Client: The target is Bud emergence protein 1 from Saccharomycetales, and the binder is a nanobody.

Target sequence: GPLGSLYAIVLYDFKAEKADELTTYVGENLFICAHHNCEWFIAKPIGRLGGPGLVPVGFVSIIDIATGYATGNDVIEDIKSVNLPTVQEWKSNIARYKASNISLGSVE

Starting nanobody sequence: QVQLQESGGGLVQAGGSLRLSCAASGSDVSSKAMGWYRQAPGKQREFVAISWSSGTNYAGSVKGRFTISRDNAKNTVYLQMNSLEPEDTAVYYCNVKINNLLYWGQGTQVTVSA

Here is the predicted structure of the unmutated complex.
Amino acid sequence: GPLGSLYAIVLYDFKAEKADELTTYVGENLFICAHHNCEWFIAKPIGRLGGPGLVPVGFVSIIDIATGYATGNDVIEDIKSVNLPTVQEWKSNIARYKASNISLGSVE
Amino acid sequence: QVQLQESGGGLVQAGGSLRLSCAASGSDVSSKAMGWYRQAPGKQREFVAISWSSGTNYAGSVKGRFTISRDNAKNTVYLQMNSLEPEDTAVYYCNVKINNLLYWGQGTQVTVSA
Repeated sequence: GPLGSLYAIVLYDFKAEKADELTTYVGENLFICAHHNCEWFIAKPIGRLGGPGLVPVGFVSIIDIATGYATGNDVIEDIKSVNLPTVQEWKSNIARYKASNISLGSVE
Repeated sequence: QVQLQESGGGLVQAGGSLRLSCAASGSDVSSKAMGWYRQAPGKQREFVAISWSSGTNYAGSVKGRFTISRDNAKNTVYLQMNSLEPEDTAVYYCNVKINNLLYWGQGTQVTVSA
């Protein structure tokens, strides 16, 4: 889409403890929509319903779509490479999109 | 370049305990997510436990019996394994994520006899 995004694979199980977190399991593929302080990603699962929700950056590996392998970059490099929005920026874009009659839940 | 060395595996009777260690060298891993996986013969490698800056998590099959911990001064992560069952028999691997790459140890064999 028009927003910058990343593709990731889950390396460790994460169990959500808050409503805005995404429970996810090793081996799942995630679409990464936003970041918070390079500590959390907003992510959506690929291949099942769920999300968007928060997942720790340390629990996933960013995949280079062209090679199919991990990028080998630090998280800041990957964020910059696609201009991944901050959570604040992402929420602002979603708010304008919601003015067109779509509602999202706890990640607002 | 980071290298991981597991130790502490061996043969133990059901109900017994073992403590696995994973010493990291070549990089400071104190701020990194580090975990344990295991692979039994003929099975896929499966998640066991993870330690990260804000907490720990465990696979359901080991929760309550296994404990992951860290000694950052020694650049080492541990897996305390209690109440071992024959189903825990596997090669146990430590890993760490650095710059989107997983680095793995060579593994240590744990064998639990009935």

Every structure and every binding effect discussed here is a computational prediction; no laboratory measurement stands behind any of them. The working design, meaning the best one so far, is the starting nanobody. In its CDR3, what does the replacement N95I do?

Consultant: N95I is predicted to be damaging, so the working design stays as it is. The binder's N95 forms a hydrogen bond with the target's Y12 and also rests against that tyrosine. With isoleucine, the model no longer settles on a clear placement for the residue. A likely reason is polarity: isoleucine's side chain is purely hydrocarbon and cannot hydrogen-bond to Y12.

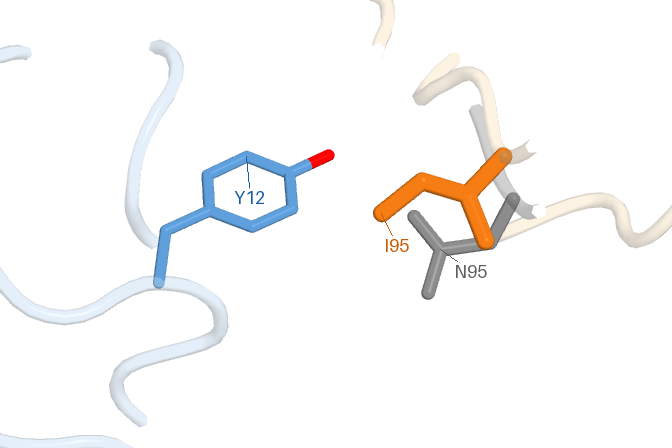
Close-up of N95I, with the old side chain in gray, the new one in orange and the target's Y12 in blue. In every panel, a dashed line is a polar contact in that particular model; the text follows the consensus of the predictions, so the two can differ.

Client: What about a candidate with two replacements, W52K in CDR2 and K97Q in CDR3?

Consultant: Predicted affinity falls sharply, and neither replacement is kept. The binder's W52 lies against the target's F14, P56 and F59, a greasy, largely aromatic patch. The binder's K97 touches the target's L11, G58 and V60, and its side chain hydrogen-bonds to the backbone of V57 and V60. Neither new residue is placed with confidence. Lysine probably suits the patch around F59 less well than a broad aromatic ring does, but because the two changes came together, the loss can't be divided between them.

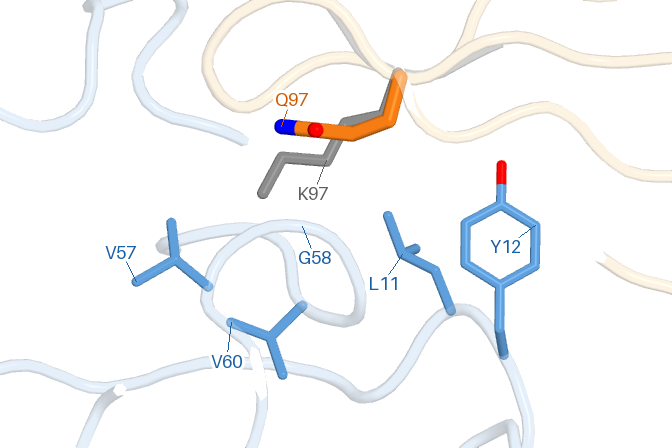
Close-up of K97Q, laid onto the earlier design's pose, with the target's L11, Y12, V57, G58 and V60.

Client: Returning to position 95 of the working design, how does N95V fare?

Consultant: It is less likely to bind, by the model, and the original asparagine remains. Valine is smaller than isoleucine but just as nonpolar. The hydrogen bond from N95 to the target's Y12 is again the obvious thing at stake, and again the model offers no reliable position for the new side chain. Size alone therefore seems an unlikely explanation; the missing polar group fits both results.

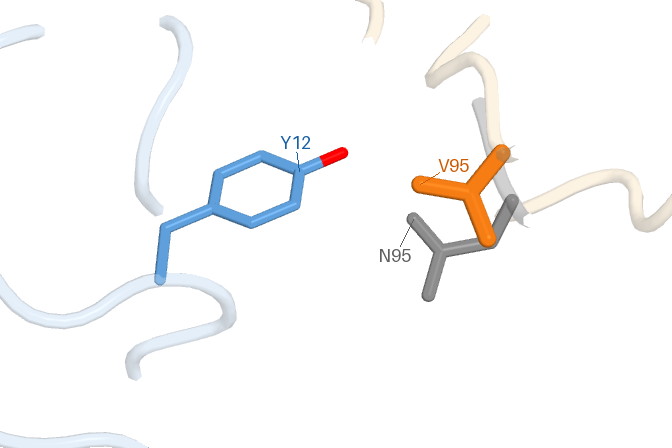
Close-up of N95V, with the target's Y12.

Client: And a candidate that pairs N95D with L102P, both in CDR3?

Consultant: The pair is predicted to be strongly damaging, and the working design is unchanged. N95 is the partner of the target's Y12, while the binder's L102 sits against the target's L11. Neither aspartate nor proline gets a trustworthy placement. Aspartate is polar but brings a negative charge, and proline stiffens the loop's backbone, so either could be responsible. This candidate can't tell us which.

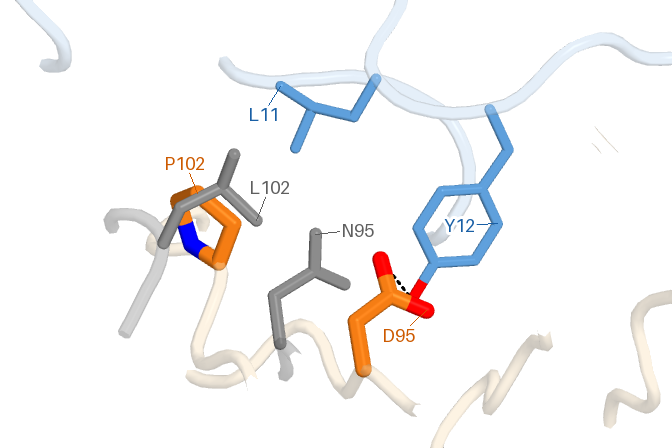
Close-up of N95D and L102P, with the target's L11 and Y12.

Client: Consider G35M, at the end of CDR1. What happens?

Consultant: Predicted affinity drops a long way, and G35 is retained. In the working design this glycine makes only marginal contact with the target's Y12, so little direct binding is there to lose. Methionine's position is left unresolved by the model. The probable problem is bulk: glycine has no side chain, and a long one may not fit at this spot.

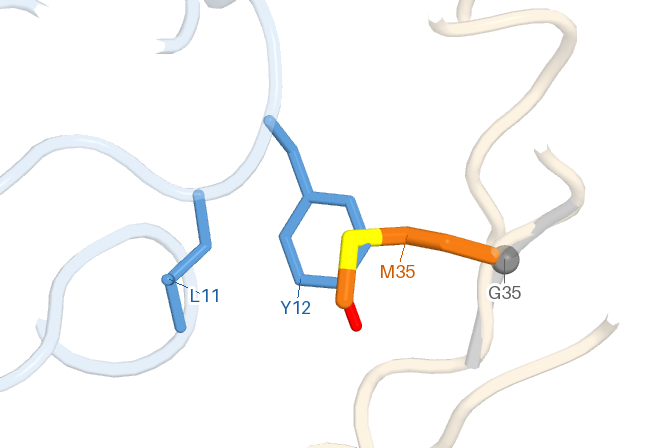
Close-up of G35M, laid onto the earlier design's pose, with the target's L11 and Y12.

Client: At position 95, what does N95L do?

Consultant: N95L is predicted to be damaging, and the working design keeps N95. Leucine joins isoleucine and valine as a nonpolar side chain facing the target's Y12, and it too lacks a dependable pose. Three hydrocarbon side chains of differing shape have now given the same verdict, which supports the inference that this position needs a polar group to hydrogen-bond with Y12.

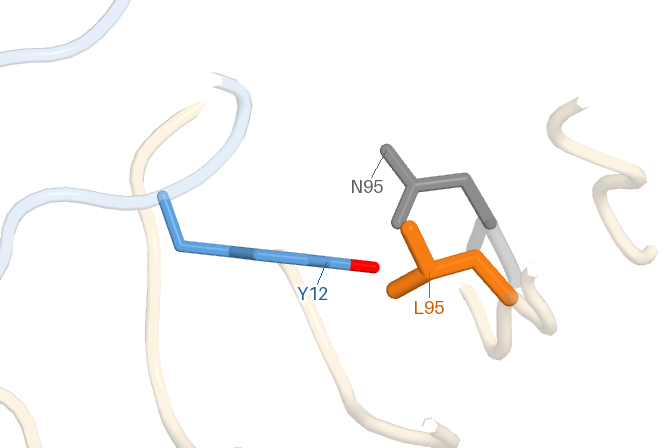
Close-up of N95L, with the target's Y12.

Client: Does G35H behave differently from G35M?

Consultant: No; it is far less likely to bind, by the model, and the glycine stays. Histidine is polar where methionine is not, yet the outcome is equally severe and the new side chain is equally hard to place. Both are much larger than glycine, so crowding near the target's Y12 is the simpler inference. The contacts can't confirm it, since G35 itself hardly meets the target.

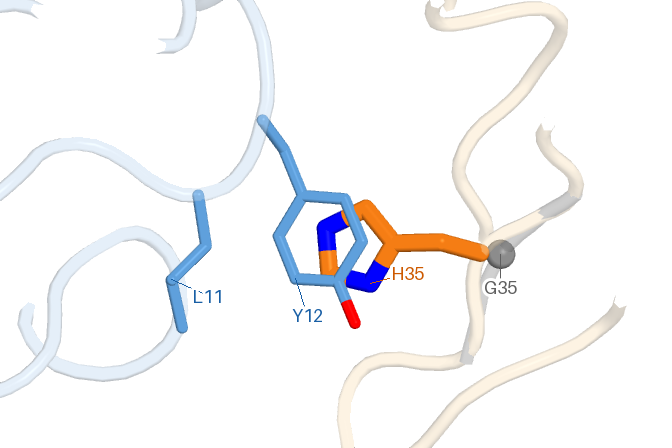
Close-up of G35H, laid onto the earlier design's pose, with the target's L11 and Y12.

Client: Take N100H together with L102V, both in CDR3.

Consultant: This candidate is predicted to be heavily damaging and is not adopted. The binder's N100 is the busiest residue in the loop. Its backbone hydrogen-bonds to the target's S61; its side chain hydrogen-bonds to the backbone of I62 and N73, and to T71 and D78. It also lies against S61 and I62. L102 covers the target's L11. Both replacements lose a clear placement. Histidine may not reproduce so many polar contacts, but the shorter valine could contribute to the fall as well.

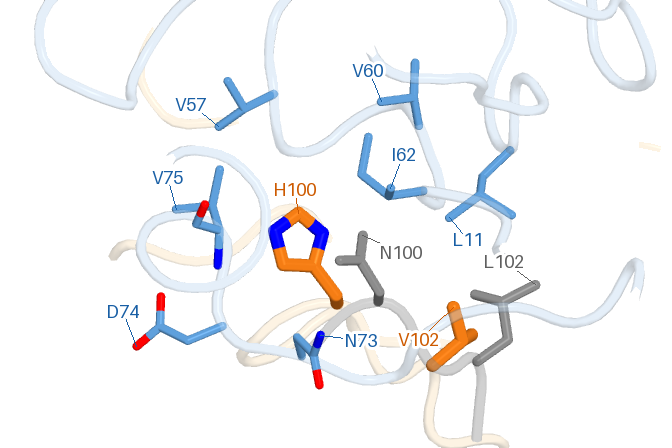
Close-up of N100H and L102V, with the target's L11, V57, V60, I62, N73, D74 and V75.

Client: Between those two positions lies L101. What does L101H do?

Consultant: L101H is predicted to be advantageous, and it becomes part of the working design. The contacts don't explain why. The binder's L101 rests against the target's G72, and the histidine that takes its place shows no lasting contact with the target at all. The safest reading is that leucine's touch on G72 was not worth much.

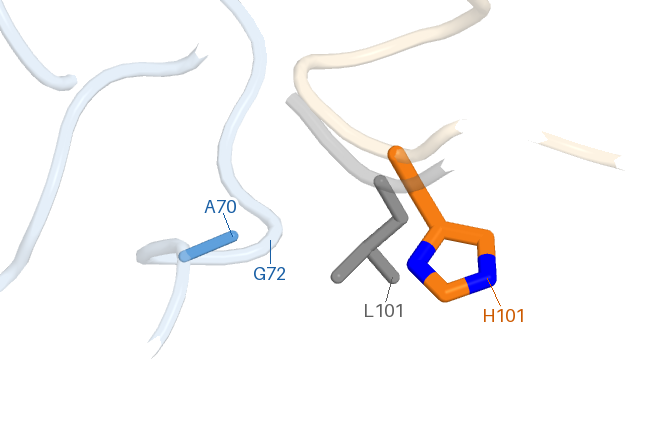
Close-up of L101H, with the target's A70 and G72.

Client: With H101 in place, what about L102F?

Consultant: Predicted affinity falls steeply, so L102 is kept. This leucine sits against the target's L11, and phenylalanine is also nonpolar, so greasiness is not what has changed. Its ring is larger, however, and the model finds no convincing position for it. The space beside L11 is probably too tight for an aromatic side chain.

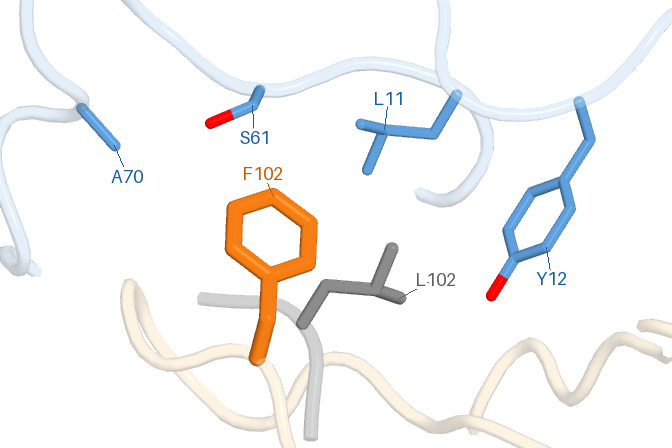
Close-up of L102F, laid onto the earlier design's pose, with the target's L11, Y12, S61 and A70.

Client: In CDR2, how does the pair S53N and N57S do?

Consultant: The pair is more likely to bind, by the model, and both replacements are carried forward. Residue 53 has no stable contact with the target either before or after. At 57, the asparagine's side chain hydrogen-bonds to the backbone of the target's D13; serine keeps that bond and also touches F59. Elsewhere, the binder's N99 gains contact with G72, and the binder's K63 no longer sits close to the like-charged K15. Serine's compact polar side chain appears to suit position 57, though the contacts alone don't rule out a contribution from N53.

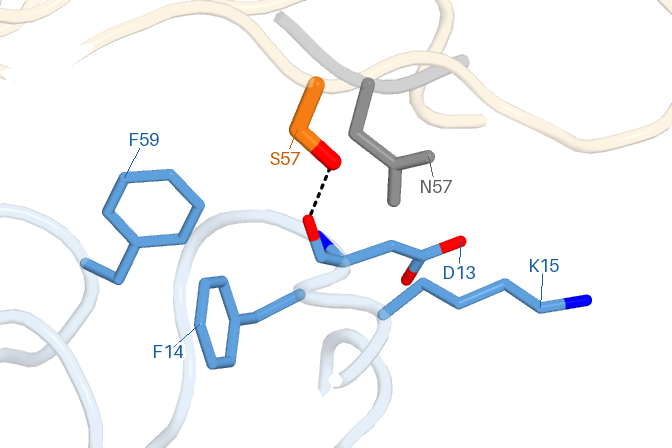
Close-up of N57S, with the target's D13, F14, K15 and F59.

Client: Also in CDR2, what does G55K do to this updated working design?

Consultant: Predicted affinity rises markedly, and G55K joins the working design. G55 has no steady contact with the target. The lysine reaches W40, P56 and F59, and the neighbouring W52 of the binder gains contacts with the target's E39, V57 and G58. Lysine's long hydrocarbon stretch can lie against nonpolar and aromatic surfaces, which probably explains the benefit. As the only change made, it can take the credit.

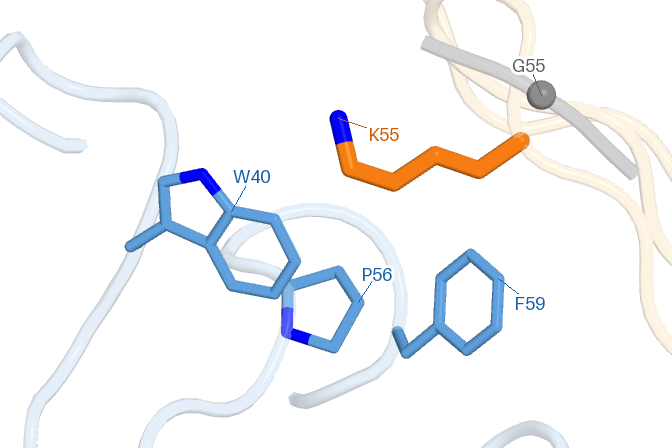
Close-up of G55K, with the target's W40, P56 and F59.

Client: What happens with L102G?

Consultant: It is predicted to be damaging, and L102 stays. Glycine has no side chain to cover the target's L11, and no steady contact replaces the one lost. The binder's A33, in CDR1, also loses its touch on the target's G58. Here the likely fault is too little nonpolar surface, whereas with phenylalanine it was probably too much bulk.

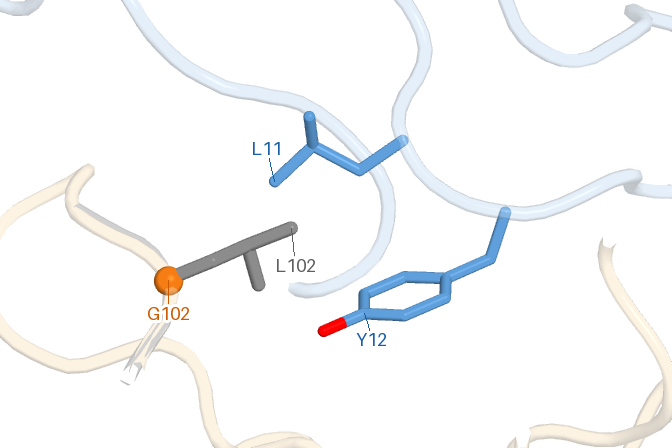
Close-up of L102G, with the target's L11 and Y12.

Client: And K97W, in the same loop?

Consultant: K97W is far less likely to bind, by the model, and the working design keeps its lysine. K97 rests on the target's L11 and G58 while its side chain hydrogen-bonds to the backbone of V57 and V60. The model can't place the tryptophan reliably. A bulky, rigid aromatic group is probably a poor stand-in for a slim, flexible chain with a charged, hydrogen-bonding end.

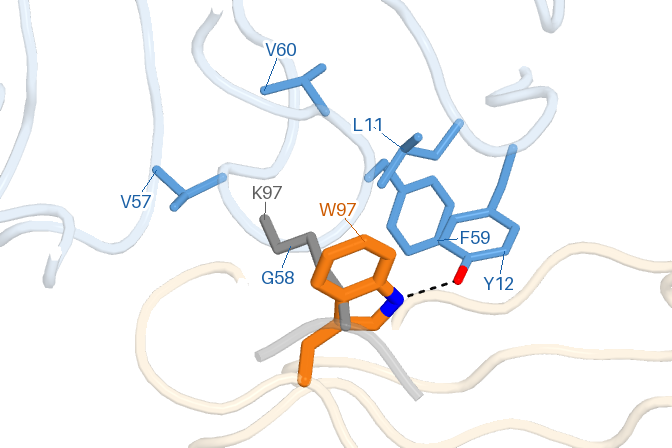
Close-up of K97W, with the target's L11, Y12, V57, G58, F59 and V60.

Client: Position 57 now holds serine. What does S57R do?

Consultant: S57R is predicted to be severely damaging, despite an impressive set of new contacts, and serine is retained. The arginine forms salt bridges with the target's E17 and E21, hydrogen-bonds to the backbone of K15 and touches F14. The binder's W52 also gains F14, and L102 gains Y12. Against that, the hydrogen bond to D13's backbone and the contact with F59 disappear, and the binder's framework residue F47 loses Y12, D13 and V26. The new charge pairs probably don't repay that loss of established contact.

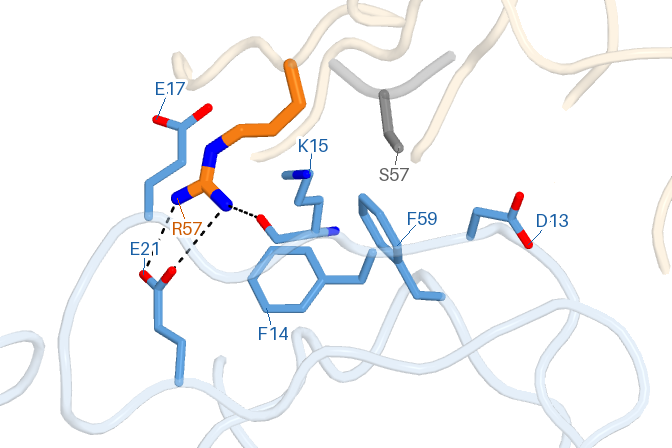
Close-up of S57R, with the target's D13, F14, K15, E17, E21 and F59.

Client: How about N99H, in CDR3?

Consultant: N99H is predicted to be tolerated, with essentially no change in affinity, so the working design keeps its asparagine. N99 touches the target's G72, N73 and D74, and histidine touches the same three. Both side chains are polar and moderate in size, which may be all this edge of the interface asks for.

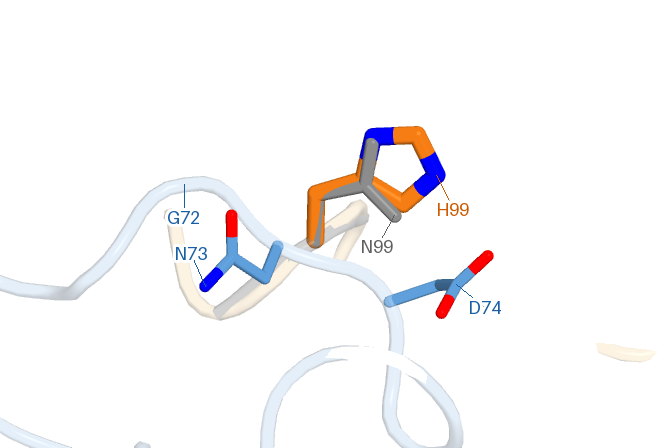
Close-up of N99H, with the target's G72, N73 and D74.

Client: And N100Y, beside it?

Consultant: Predicted affinity falls heavily, and N100 stays. Tyrosine keeps the backbone hydrogen bond to the target's S61, the contacts with S61 and I62, and a hydrogen bond to D78, and it adds contact with A70 and D78. It gives up the side-chain hydrogen bonds to T71 and to the backbone of I62 and N73. Nearby, the binder's A33 trades G58 for Y12, and N99 loses N73. Extra aromatic surface probably doesn't make up for the missing polar contacts.

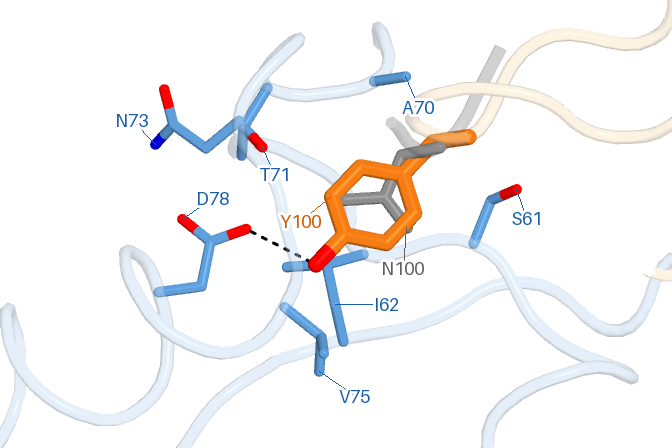
Close-up of N100Y, with the target's S61, I62, A70, T71, N73, V75 and D78.

Client: Which design is best overall, and what does this target want from a binder?

Consultant: The best is the working design as it stood after G55K, carrying L101H, S53N, N57S and G55K. By the model, it is far more likely to bind than the starting nanobody.

Final nanobody sequence: QVQLQESGGGLVQAGGSLRLSCAASGSDVSSKAMGWYRQAPGKQREFVAISWNSKTSYAGSVKGRFTISRDNAKNTVYLQMNSLEPEDTAVYYCNVKINNHLYWGQGTQVTVSA

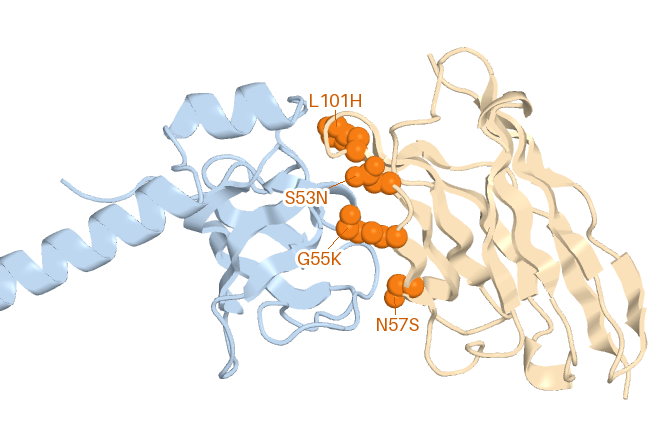
The whole final complex, with the target in pale blue, the binder in pale orange and the side chains that differ from the start as orange spheres.

In CDR2, the predictions favor a long, flexible lysine at 55, lying against the target's W40, P56 and F59, and a small polar residue at 57, bonded to the backbone of D13. A large charged residue at 57 is best avoided, even when it finds salt bridges. W52 covers the same nonpolar patch and looks worth keeping, although its only replacement was tested alongside another.

In CDR3, position 95 favors asparagine facing the target's Y12; nonpolar side chains do worse there, while aspartate was never tested alone. K97 should keep its slim, hydrogen-bonding chain. N100 should keep its compact polar one, which serves several target residues at once. L102 needs to be nonpolar and of middling size: glycine leaves L11 uncovered, and phenylalanine seems too big. Position 99 accepts asparagine or histidine, and 101 favors histidine over leucine for reasons the contacts leave open.

In CDR1, G35 is best left without a side chain. The binder's Y37, F47 and I50 also meet the target around Y12, but no replacement tested them. The broader lesson is to add contact where a residue is idle, as at 55, and to be wary of new contacts that cost established ones.